# Side-chain swaps in a nanobody against regulator of nucleoside diphosphate kinase

The target is the regulator of nucleoside diphosphate kinase from Betaproteobacteria.

Target sequence: MTDQDIRLITELDAARIRELGHRLPGRGESVGALAGLIDMVEQEAEIVPGAGIDPDVVTVNSTVSFRDEVTRSVHRVTVVYPHEMSVGKRRISVVSPVGRALLGSRAGGLAAVELPDGTHRMIRLLEIHYQPEAAGHFTR

Starting nanobody, numbered sequentially rather than by an antibody scheme: EVQLQASGGGLVQAGGSLRLSCAASRSLLEFIRLGWYRQAPGKQRELVASINTRDTTNYPDSVKGRFAISRDNAENTVYLQMNSLKPEDTAVYYCNTEDMLGNSFWGQGTQVTVSS

Predicted starting complex, target first:
């Protein structure tokens, strides 16, 4: 695994993701998705201060473009916490398959989206249009 | 924008068969789940068939063994083969798709009427 494969998560995002695990009432399916995100944060990611995070890393509330490598379709989305999701405004939850794949990934890299059936779909992160940390918005 | 056009409904005698089609305006590969639902008057909409990216299908007991979902990715079309139709299968049938971003899309319904 190269340094480019290591997910970088801000201290604030990590704290908020852990808080979601304490507050959301469990049902099997949504608990499983959140549990996977928490495991990534706890066991795989490098946790860094928001002021020190590289501007080419996806953080929560970042707006990014990615390409679906199967269909070649390009999508522009903002990765948000679950209560902020908005159909039609391209705000996707960080606990969704695509949100989990994007969080902590670097621009230019490939990410694997784990679909509910256990298969993976590859996406390529093309560009970060807005990262709160790069804009000085450390509490977003 | 995803448009779904369902067709193939009609009037059929009990014990008969119908095949419904749902044409999608985008590649079916953009979706991670494809499904058919039905709604009879005064009832809630219910799932009758689904198929995922592994071609794993799911059916409620009320139609299992009689209905079969399939897809043709080259034609961007989802099918529902309905055999051994019963009067209780009378409903408006809707196709539905879900993508990996969490969006859900619905087609216009097609009426299926099964006479005794």
């Amino acid at each position: 695994m190269t340094d480019q494969d290591i997910r970088l998560i801000t201290e604030l995002d990590a704290a908020r993701i852990r808080e979601l695990g304490h507050r959301l009432p469990g049902r099997g399916e949504s608990v499983g998705a959140l549990a996977g995100l928490i495991d990534m944060v706890e066991q795989e990611a490098e946790i860094v201060p928001g002021a020190g995070i590289d501007p080419d890393v996806v953080t929560v509330n970042s707006t990014v473009s990615f390409r679906d490598e199967v269909t070649r379709s390009v999508h522009r989305v903002t990765v948000v916490y679950p209560h902020e999701m908005s159909v039609g405004k391209r705000r996707i939850s960080v606990v969704s398959p695509v949100g989990r794949a994007l969080l902590g990934s670097r621009a230019g890299g490939l990410a694997a989206v784990e679909l509910p059936d256990g298969t993976h779909r590859m996406i390529r992160l093309l560009e970060i249009h807005y990262q709160p940390e790069a804009a000085g918005h450390f509490t977003r | 924008e995803v448009q779904l056009q369902a067709s193939g409904g009609g009037l059929v005698q009990a014990g008969g068969s119908l095949r419904l089609s749902c044409a999608a305006s985008r590649s079916l590969l953009e979706f991670i789940r494809l499904g058919w639902y039905r709604q009879a008057p005064g009832k809630q909409r219910e799932l009758v068939a689904s198929i995922n990216t592994r071609d794993t299908t799911n059916y409620p007991d009320s139609v299992k063994g009689r209905f079969a979902i399939s897809r043709d990715n080259a034609e961007n079309t989802v099918y529902l083969q309905m055999n051994s139709l019963k009067p209780e299968d009378t409903a408006v049938y809707y196709c539905n798709t879900e993508d990996m971003l969490g969006n859900s899309f619905w087609g216009q319904g097609t009426q299926v009427t099964v006479s005794s």

Every structure and binding outcome described here is a computational prediction, not a measurement.

(1) The first variant swaps threonine 53 to serine in the binder's CDR2, where the threonine hydrogen-bonds to target Asp117 and Thr119. The swap yields a binder predicted to be about equivalent to the starting design, which remains the current lead. Serine keeps only the bond to Asp117, suggesting that the bond to Thr119 is dispensable.

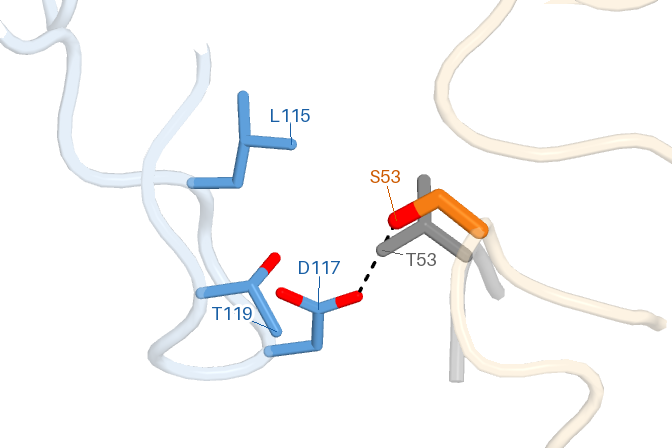
Threonine 53 to serine, with the old side chain in gray, the new one in orange, and target Leu115, Asp117 and Thr119 in blue. In every panel, a dashed line is a polar contact in that particular model; only those that persist from model to model count as bonds in the text.

(2) Three swaps are combined: leucine 29 to methionine (CDR1), asparagine 52 to histidine (CDR2) and leucine 101 to glutamate (CDR3). Leu29 rests on target Val70 and bonds through its backbone to Arg121, Asn52 grazes target Asp117, and Leu101 lies against target Phe66, His75 and Val98. Predicted binding is down, and the lead stands. No reliable complex emerges. A charge facing a largely nonpolar patch is a plausible cause, though the glutamate is not tested alone.

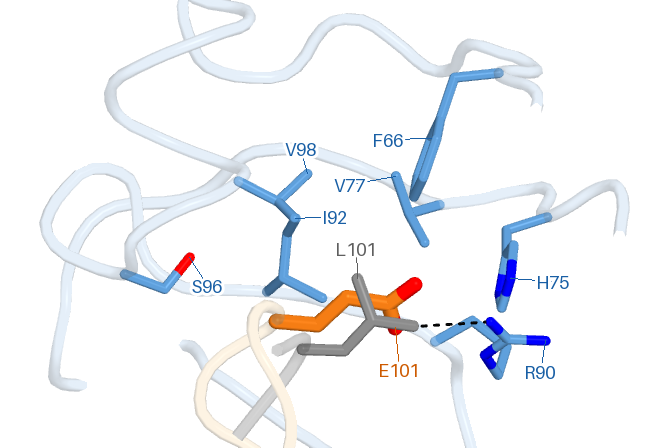
Leucine 101 to glutamate, with nearby target residues including Phe66, His75 and Val98.

(3) In CDR3, glycine 102 to aspartate replaces a residue with no consistent target contact. Compared with the current lead, the variant shows a predicted gain in affinity and becomes the new lead. Asp102 only brushes target Val87 and Ser96, too little to explain the gain. Replacing a flexible glycine may steady the loop.

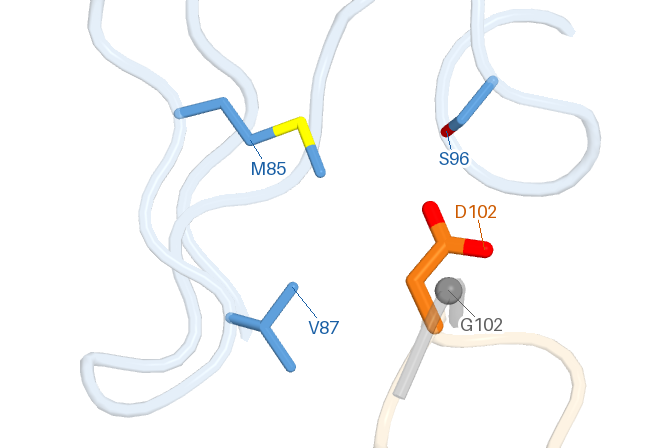
Glycine 102 to aspartate, beside target Met85, Val87 and Ser96.

(4) Methionine 100 to tyrosine alters a CDR3 residue nestled against target Phe66, Asp68, Val98 and Arg121. The swap yields a binder predicted to be looser, and it is not kept. Tyr100 hydrogen-bonds to target Asp68 and contacts Phe66, Val98, Leu115 and Arg121. However, binder Thr53 loses a backbone hydrogen bond to target Asp117, and binder Leu101 leaves target Val77. With these neighbours, the ring may fit only at the expense of other contacts.

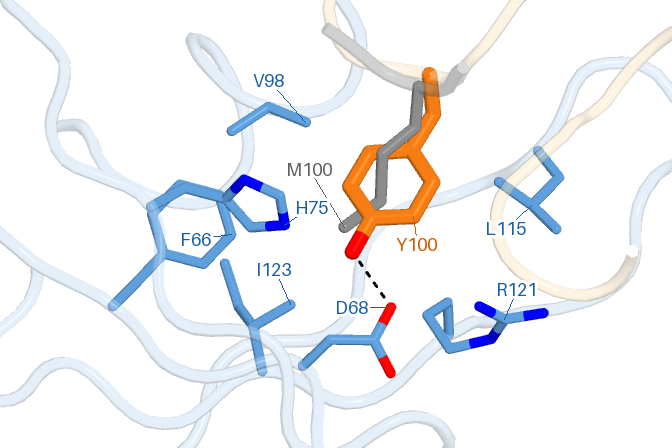
Methionine 100 to tyrosine, among target residues including Phe66, Asp68, Val98, Leu115 and Arg121.

(5) Arginine 33 to isoleucine changes a CDR1 residue that has no lasting contact with the target. Predicted binding is flat, and the lead is unchanged. Isoleucine does not engage the target either, so the position probably lies outside the interface.

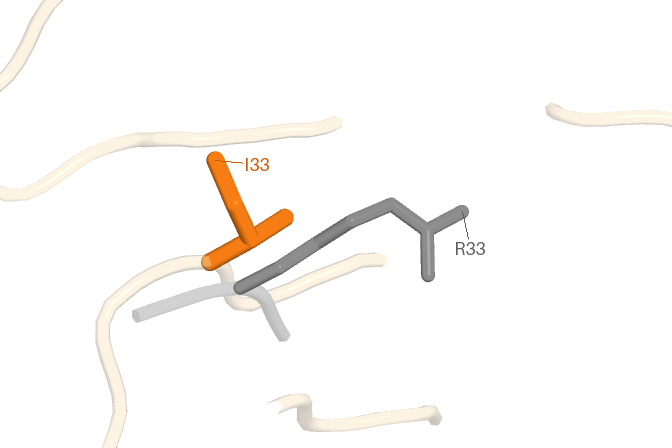
Arginine 33 to isoleucine, with no target residue near enough to be drawn.

(6) Leucine 101 to asparagine acts on CDR3, where the lead's leucine touches target Phe66, His75, Val77, Ile92 and Val98. The variant shows a large predicted loss of affinity and is dropped. Asn101 retains only Ile92 and Val98. Binder Met100 trades target Phe66 for Val113, Leu115 and a backbone hydrogen bond with Val98, while binder Thr53 loses its backbone bond to target Asp117. A polar amide seems a poor substitute for leucine on this hydrophobic patch.

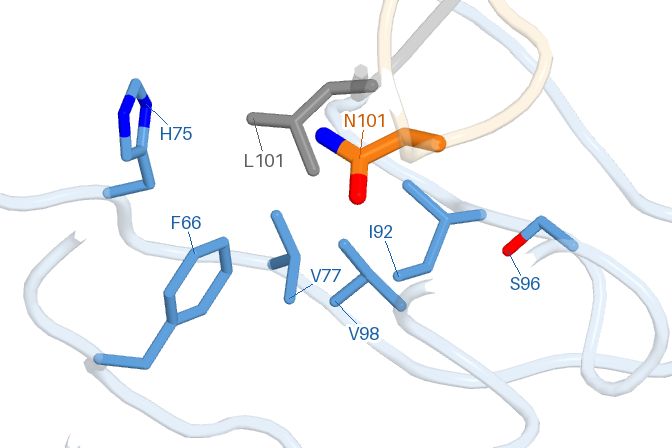
Leucine 101 to asparagine, facing target Phe66, His75, Val77, Ile92 and Val98.

(7) In CDR1, isoleucine 32 to leucine reshapes a side chain lying on target Leu115 and Pro116. The result is predicted to bind more loosely than the current lead, which is retained. Leu32 keeps Leu115 but misses Pro116. Binder Thr53 also loses its backbone bond to target Asp117, and binder Met100 parts from target Arg121. Because the two side chains are isomers, shape is the likely issue.

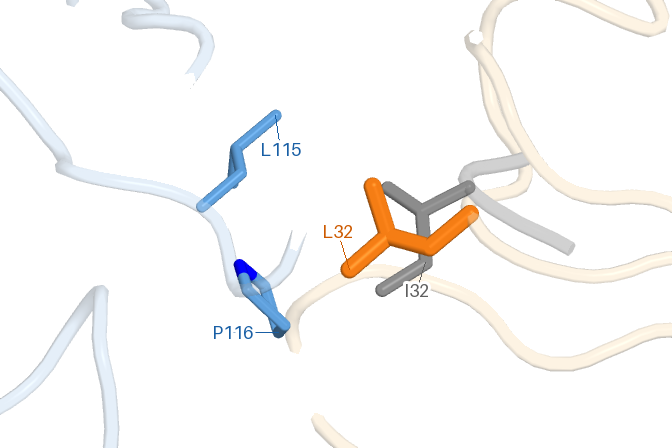
Isoleucine 32 to leucine, next to target Leu115 and Pro116.

(8) This variant combines leucine 29 to glutamine, arginine 54 to aspartate (CDR2) and aspartate 102 to leucine. In the lead, the Leu29 backbone bonds to target Arg121, Arg54 lies along target Asp117 and Thr119, and Asp102 skims target Val87 and Ser96. Predicted binding is sharply down, and the swaps are discarded. The model finds no dependable binding position. Repulsion between binder Asp54 and target Asp117 could contribute, as could undoing the helpful swap at 102.

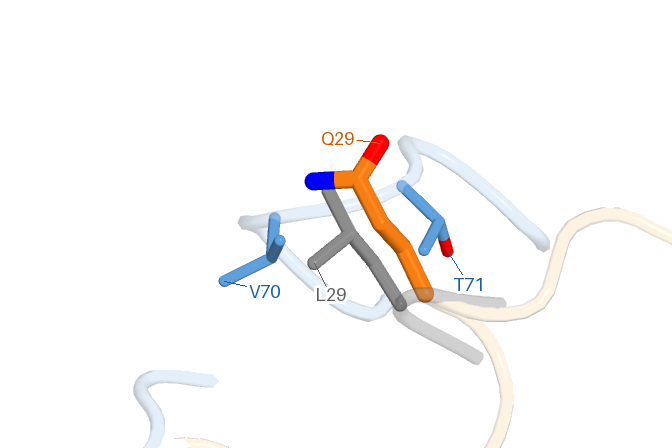
Leucine 29 to glutamine, near target Val70 and Thr71.

(9) Leucine 101 to aspartate is tried alone, at the position covering target Phe66, His75, Val77, Ile92 and Val98. Relative to the current lead, the variant shows a large loss of predicted affinity and is set aside. It has no well-defined placement on the target. A carboxylate would have to shed water to occupy this patch, a likely penalty consistent with the glutamate and asparagine variants.

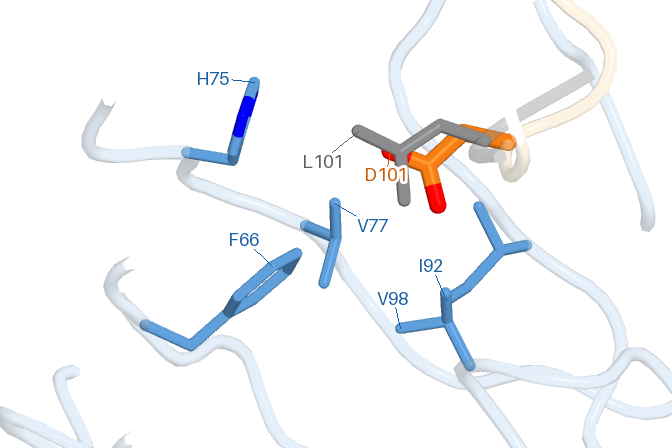
Leucine 101 to aspartate, overlaid on the earlier design's pose, with target Phe66, His75, Val77, Ile92 and Val98.

(10) Leucine 29 to arginine and glutamate 30 to alanine in CDR1 accompany asparagine 103 to serine in CDR3. Beforehand, the Leu29 backbone bonds to target Arg121, Glu30 touches target Thr71 and hydrogen-bonds to Ser73, and Asn103 rests on target Val87. The swaps yield a binder predicted to match the current lead, and are not adopted. Arg29 keeps the Arg121 bond, leans on target Val70 and bonds to its backbone. Ala30 and Ser103 make only glancing contacts, while binder Met100 gains target Ile123. Gains may offset losses, or these side chains may matter little.

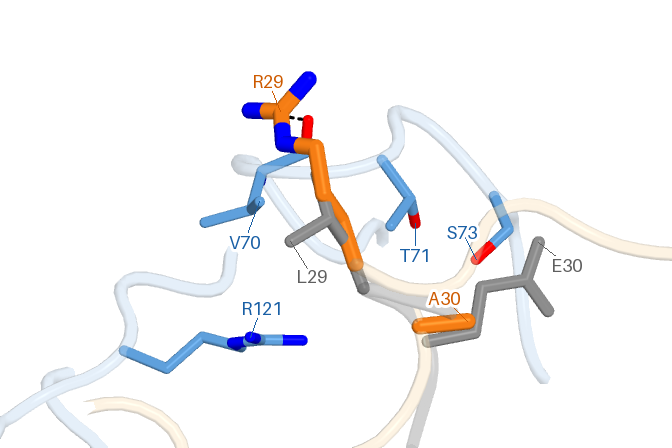
Leucine 29 to arginine and glutamate 30 to alanine, with target Val70, Thr71, Ser73 and Arg121.

(11) Isoleucine 32 to valine, methionine 100 to tyrosine and leucine 101 to methionine are made together. Ile32 lies on target Leu115 and Pro116, Met100 on target Phe66, Asp68, Val98 and Arg121, and Leu101 on target Phe66, His75, Val77, Ile92 and Val98. Predicted binding is up, and all three swaps enter the new lead. Val32 keeps Pro116, and Met101 keeps all of leucine's partners but Val77. Tyr100 sits against Asp68, Val98 and Leu115, hydrogen-bonds to Asp68 and forms a backbone-to-backbone bond with Val98. Binder Arg26 and Leu29 gain target His75 and Thr71, respectively, although binder Glu30 nears the like-charged target Asp68. Tyrosine alone was unfavorable, so the smaller valine and flexible methionine may make room for it, but no single swap can be credited.

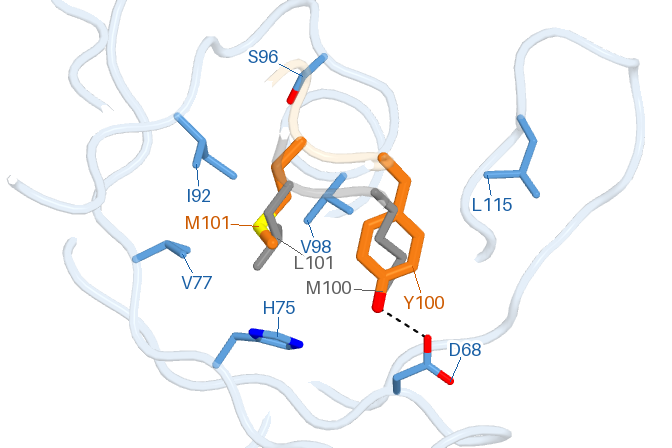
Methionine 100 to tyrosine and leucine 101 to methionine, with target residues including Asp68, His75, Ile92, Val98 and Leu115.

(12) The swaps here are arginine 26 to glycine (CDR1), arginine 54 to tyrosine and tyrosine 100 to threonine. Arg26 touches target His75, Arg54 lies on target Asp117 and Thr119 with a backbone bond to Asp117, and Tyr100 engages target Asp68, Val98 and Leu115. The variant shows a steep predicted loss of affinity, leaving the lead in place. No convincing complex forms. Threonine is probably too short to span the tyrosine's site, but all three loops change at once.

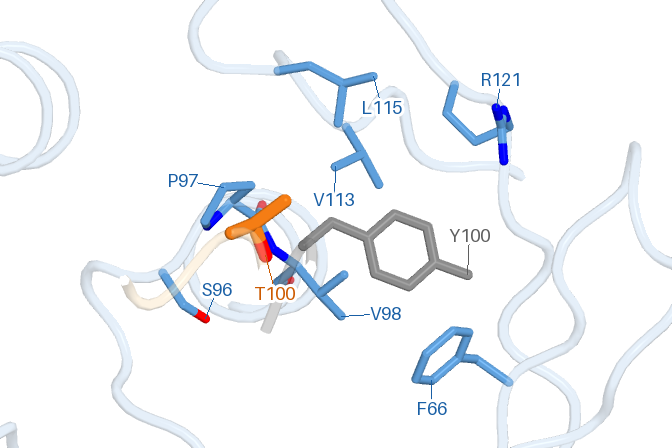
Tyrosine 100 to threonine, overlaid on the earlier design's pose, with target residues including Phe66, Val98 and Leu115.

(13) Glutamate 30 to serine and arginine 54 to leucine accompany tyrosine 100 to threonine. Glu30 now hydrogen-bonds to target Thr71, Ser73 and His75, Arg54 lies on target Asp117 and Thr119, and Tyr100 bonds to target Asp68 and Val98. The combination yields a binder predicted to be far looser, and it is not kept. Its placement is again uncertain. Both this variant and the last give up Arg54 and Tyr100, which implicates that pair without separating their roles.

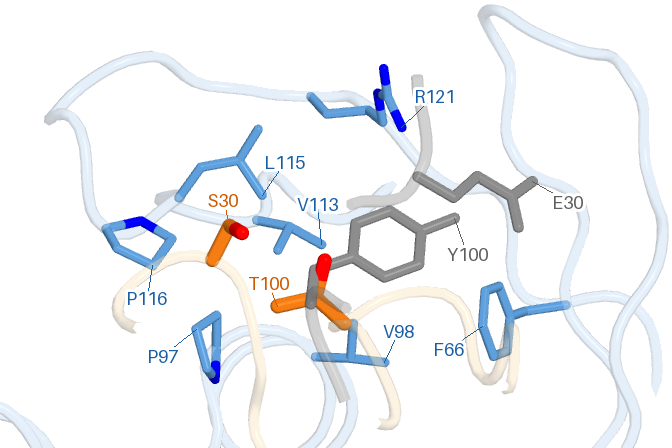
Tyrosine 100 to threonine and glutamate 30 to serine, with target residues including Phe66, Val98, Leu115 and Arg121.

(14) Glutamate 30 to threonine, tyrosine 100 to asparagine and aspartate 102 to serine are combined. Glu30 bonds to target Thr71, Ser73 and His75, Tyr100 spans target Asp68, Val98 and Leu115, and Asp102 rests on target Ser96. Predicted binding is far down, and the lead stands. Asn100 holds only Val98, backbone bond included, Thr30 just grazes Thr71, and Ser102 stays on Ser96. Binder Arg26, Leu29 and Val32 lose target His75, Thr71 and Pro116, respectively. The shorter side chains seem unable to keep CDR1 seated, even with binder Arg54 intact.

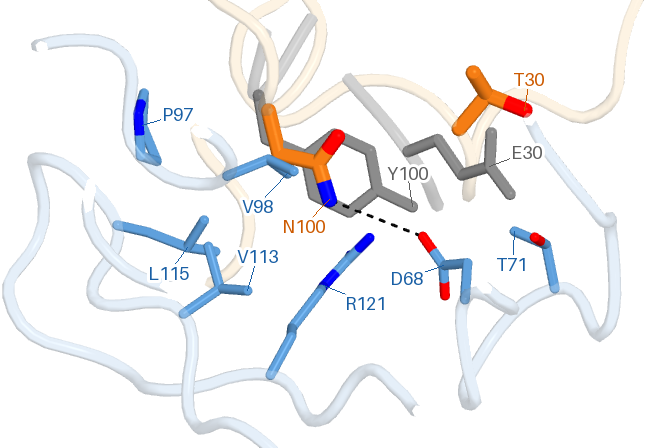
Tyrosine 100 to asparagine and glutamate 30 to threonine, with target residues including Asp68, Thr71, Val98 and Leu115.

(15) This variant carries arginine 54 to lysine, aspartate 102 to phenylalanine and, in CDR3, phenylalanine 105 to tryptophan. Arg54 contacts target Asp117 and Thr119, Asp102 target Ser96, and Phe105 target Val87. Against the current lead, it shows a large predicted loss of affinity and is dropped. No trustworthy pose is obtained. Lysine preserves the charge at 54, so the cause may be the arginine's lost shape or the added bulk in CDR3.

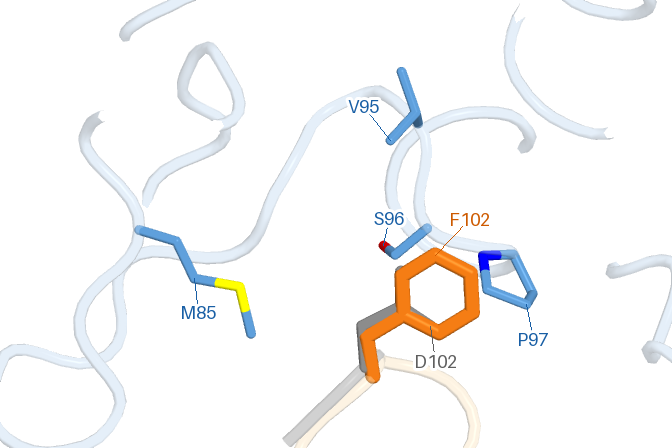
Aspartate 102 to phenylalanine, near target Met85, Val95, Ser96 and Pro97.

(16) Serine 27 to threonine (CDR1) joins valine 32 to leucine and methionine 101 to glutamine. Ser27 touches target Thr71, Val32 target Pro116, and Met101 target Phe66, His75, Ile92 and Val98. These swaps yield a binder predicted to be much looser, and none is retained. The nanobody adopts a different pose in which none of the new residues steadily meets the target. Leucine at 32 and an amide at 101 were each unfavorable earlier, so both may contribute.

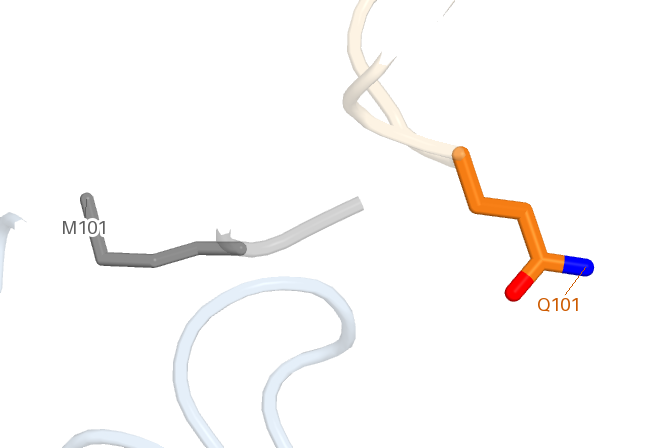
Methionine 101 to glutamine, with the old binder overlaid on the variant's pose and no target residue near enough to be drawn.

(17) Leucine 29 to isoleucine, arginine 54 to tryptophan and methionine 101 to isoleucine are introduced together. Leu29 touches target Thr71 and bonds through its backbone to Arg121, Arg54 lies on target Asp117 and Thr119, and Met101 covers target Phe66, His75, Ile92 and Val98. Predicted binding is steeply down, and the lead is unchanged. The complex cannot be modelled with confidence. Position 101 stays hydrophobic, so isoleucine's branching may fit poorly, or the other swaps, particularly the loss of Arg54, may be responsible.

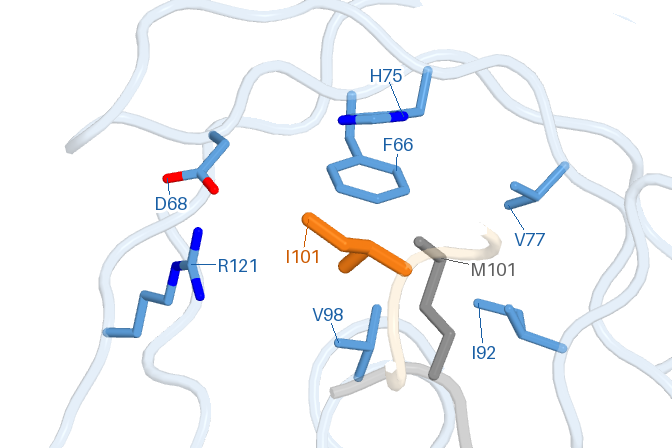
Methionine 101 to isoleucine, with target residues including Phe66, His75, Ile92 and Val98.

The best design overall is variant 11, carrying glycine 102 to aspartate, isoleucine 32 to valine, methionine 100 to tyrosine and leucine 101 to methionine. It is predicted to bind far better than the starting nanobody, with moderate confidence in the modelled interface.

Final sequence: EVQLQASGGGLVQAGGSLRLSCAASRSLLEFVRLGWYRQAPGKQRELVASINTRDTTNYPDSVKGRFAISRDNAENTVYLQMNSLKPEDTAVYYCNTEDYMDNSFWGQGTQVTVSS

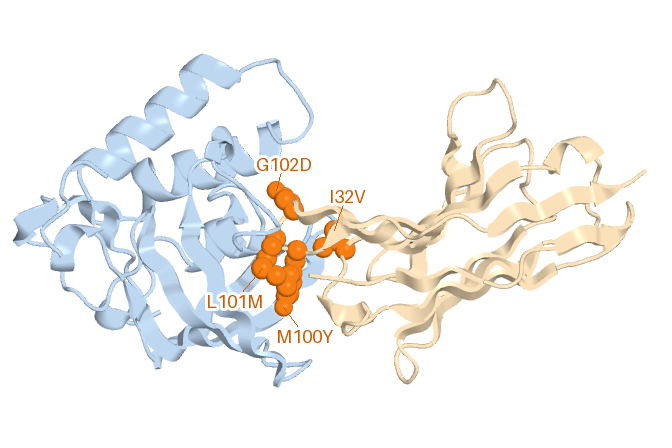
The whole final complex, with the target in pale blue, the binder in pale orange and the side chains that differ from the start as orange spheres.

The predictions favor an interface centred on binder positions 100 and 101. Position 101 suits leucine or methionine against target Phe66, His75, Ile92 and Val98, and acids or amides there are best avoided. Position 100 suits a large side chain reaching target Asp68 and Val98: methionine, or tyrosine when accompanied by Val32 and Met101. Short polar residues at 100 fare poorly, though they appear only in combinations. At binder position 102, aspartate is preferred to glycine.

Around this core, the predictions favor isoleucine or valine over leucine at binder position 32, against target Pro116, and a hydroxyl side chain at 53, bonding to target Asp117. Binder Arg54, beside target Asp117 and Thr119, appears worth keeping: every variant replacing it is predicted to bind far worse, although each carries other swaps. Binder position 33 tolerates change, and 29, 30 and 103 do so in at least one combination.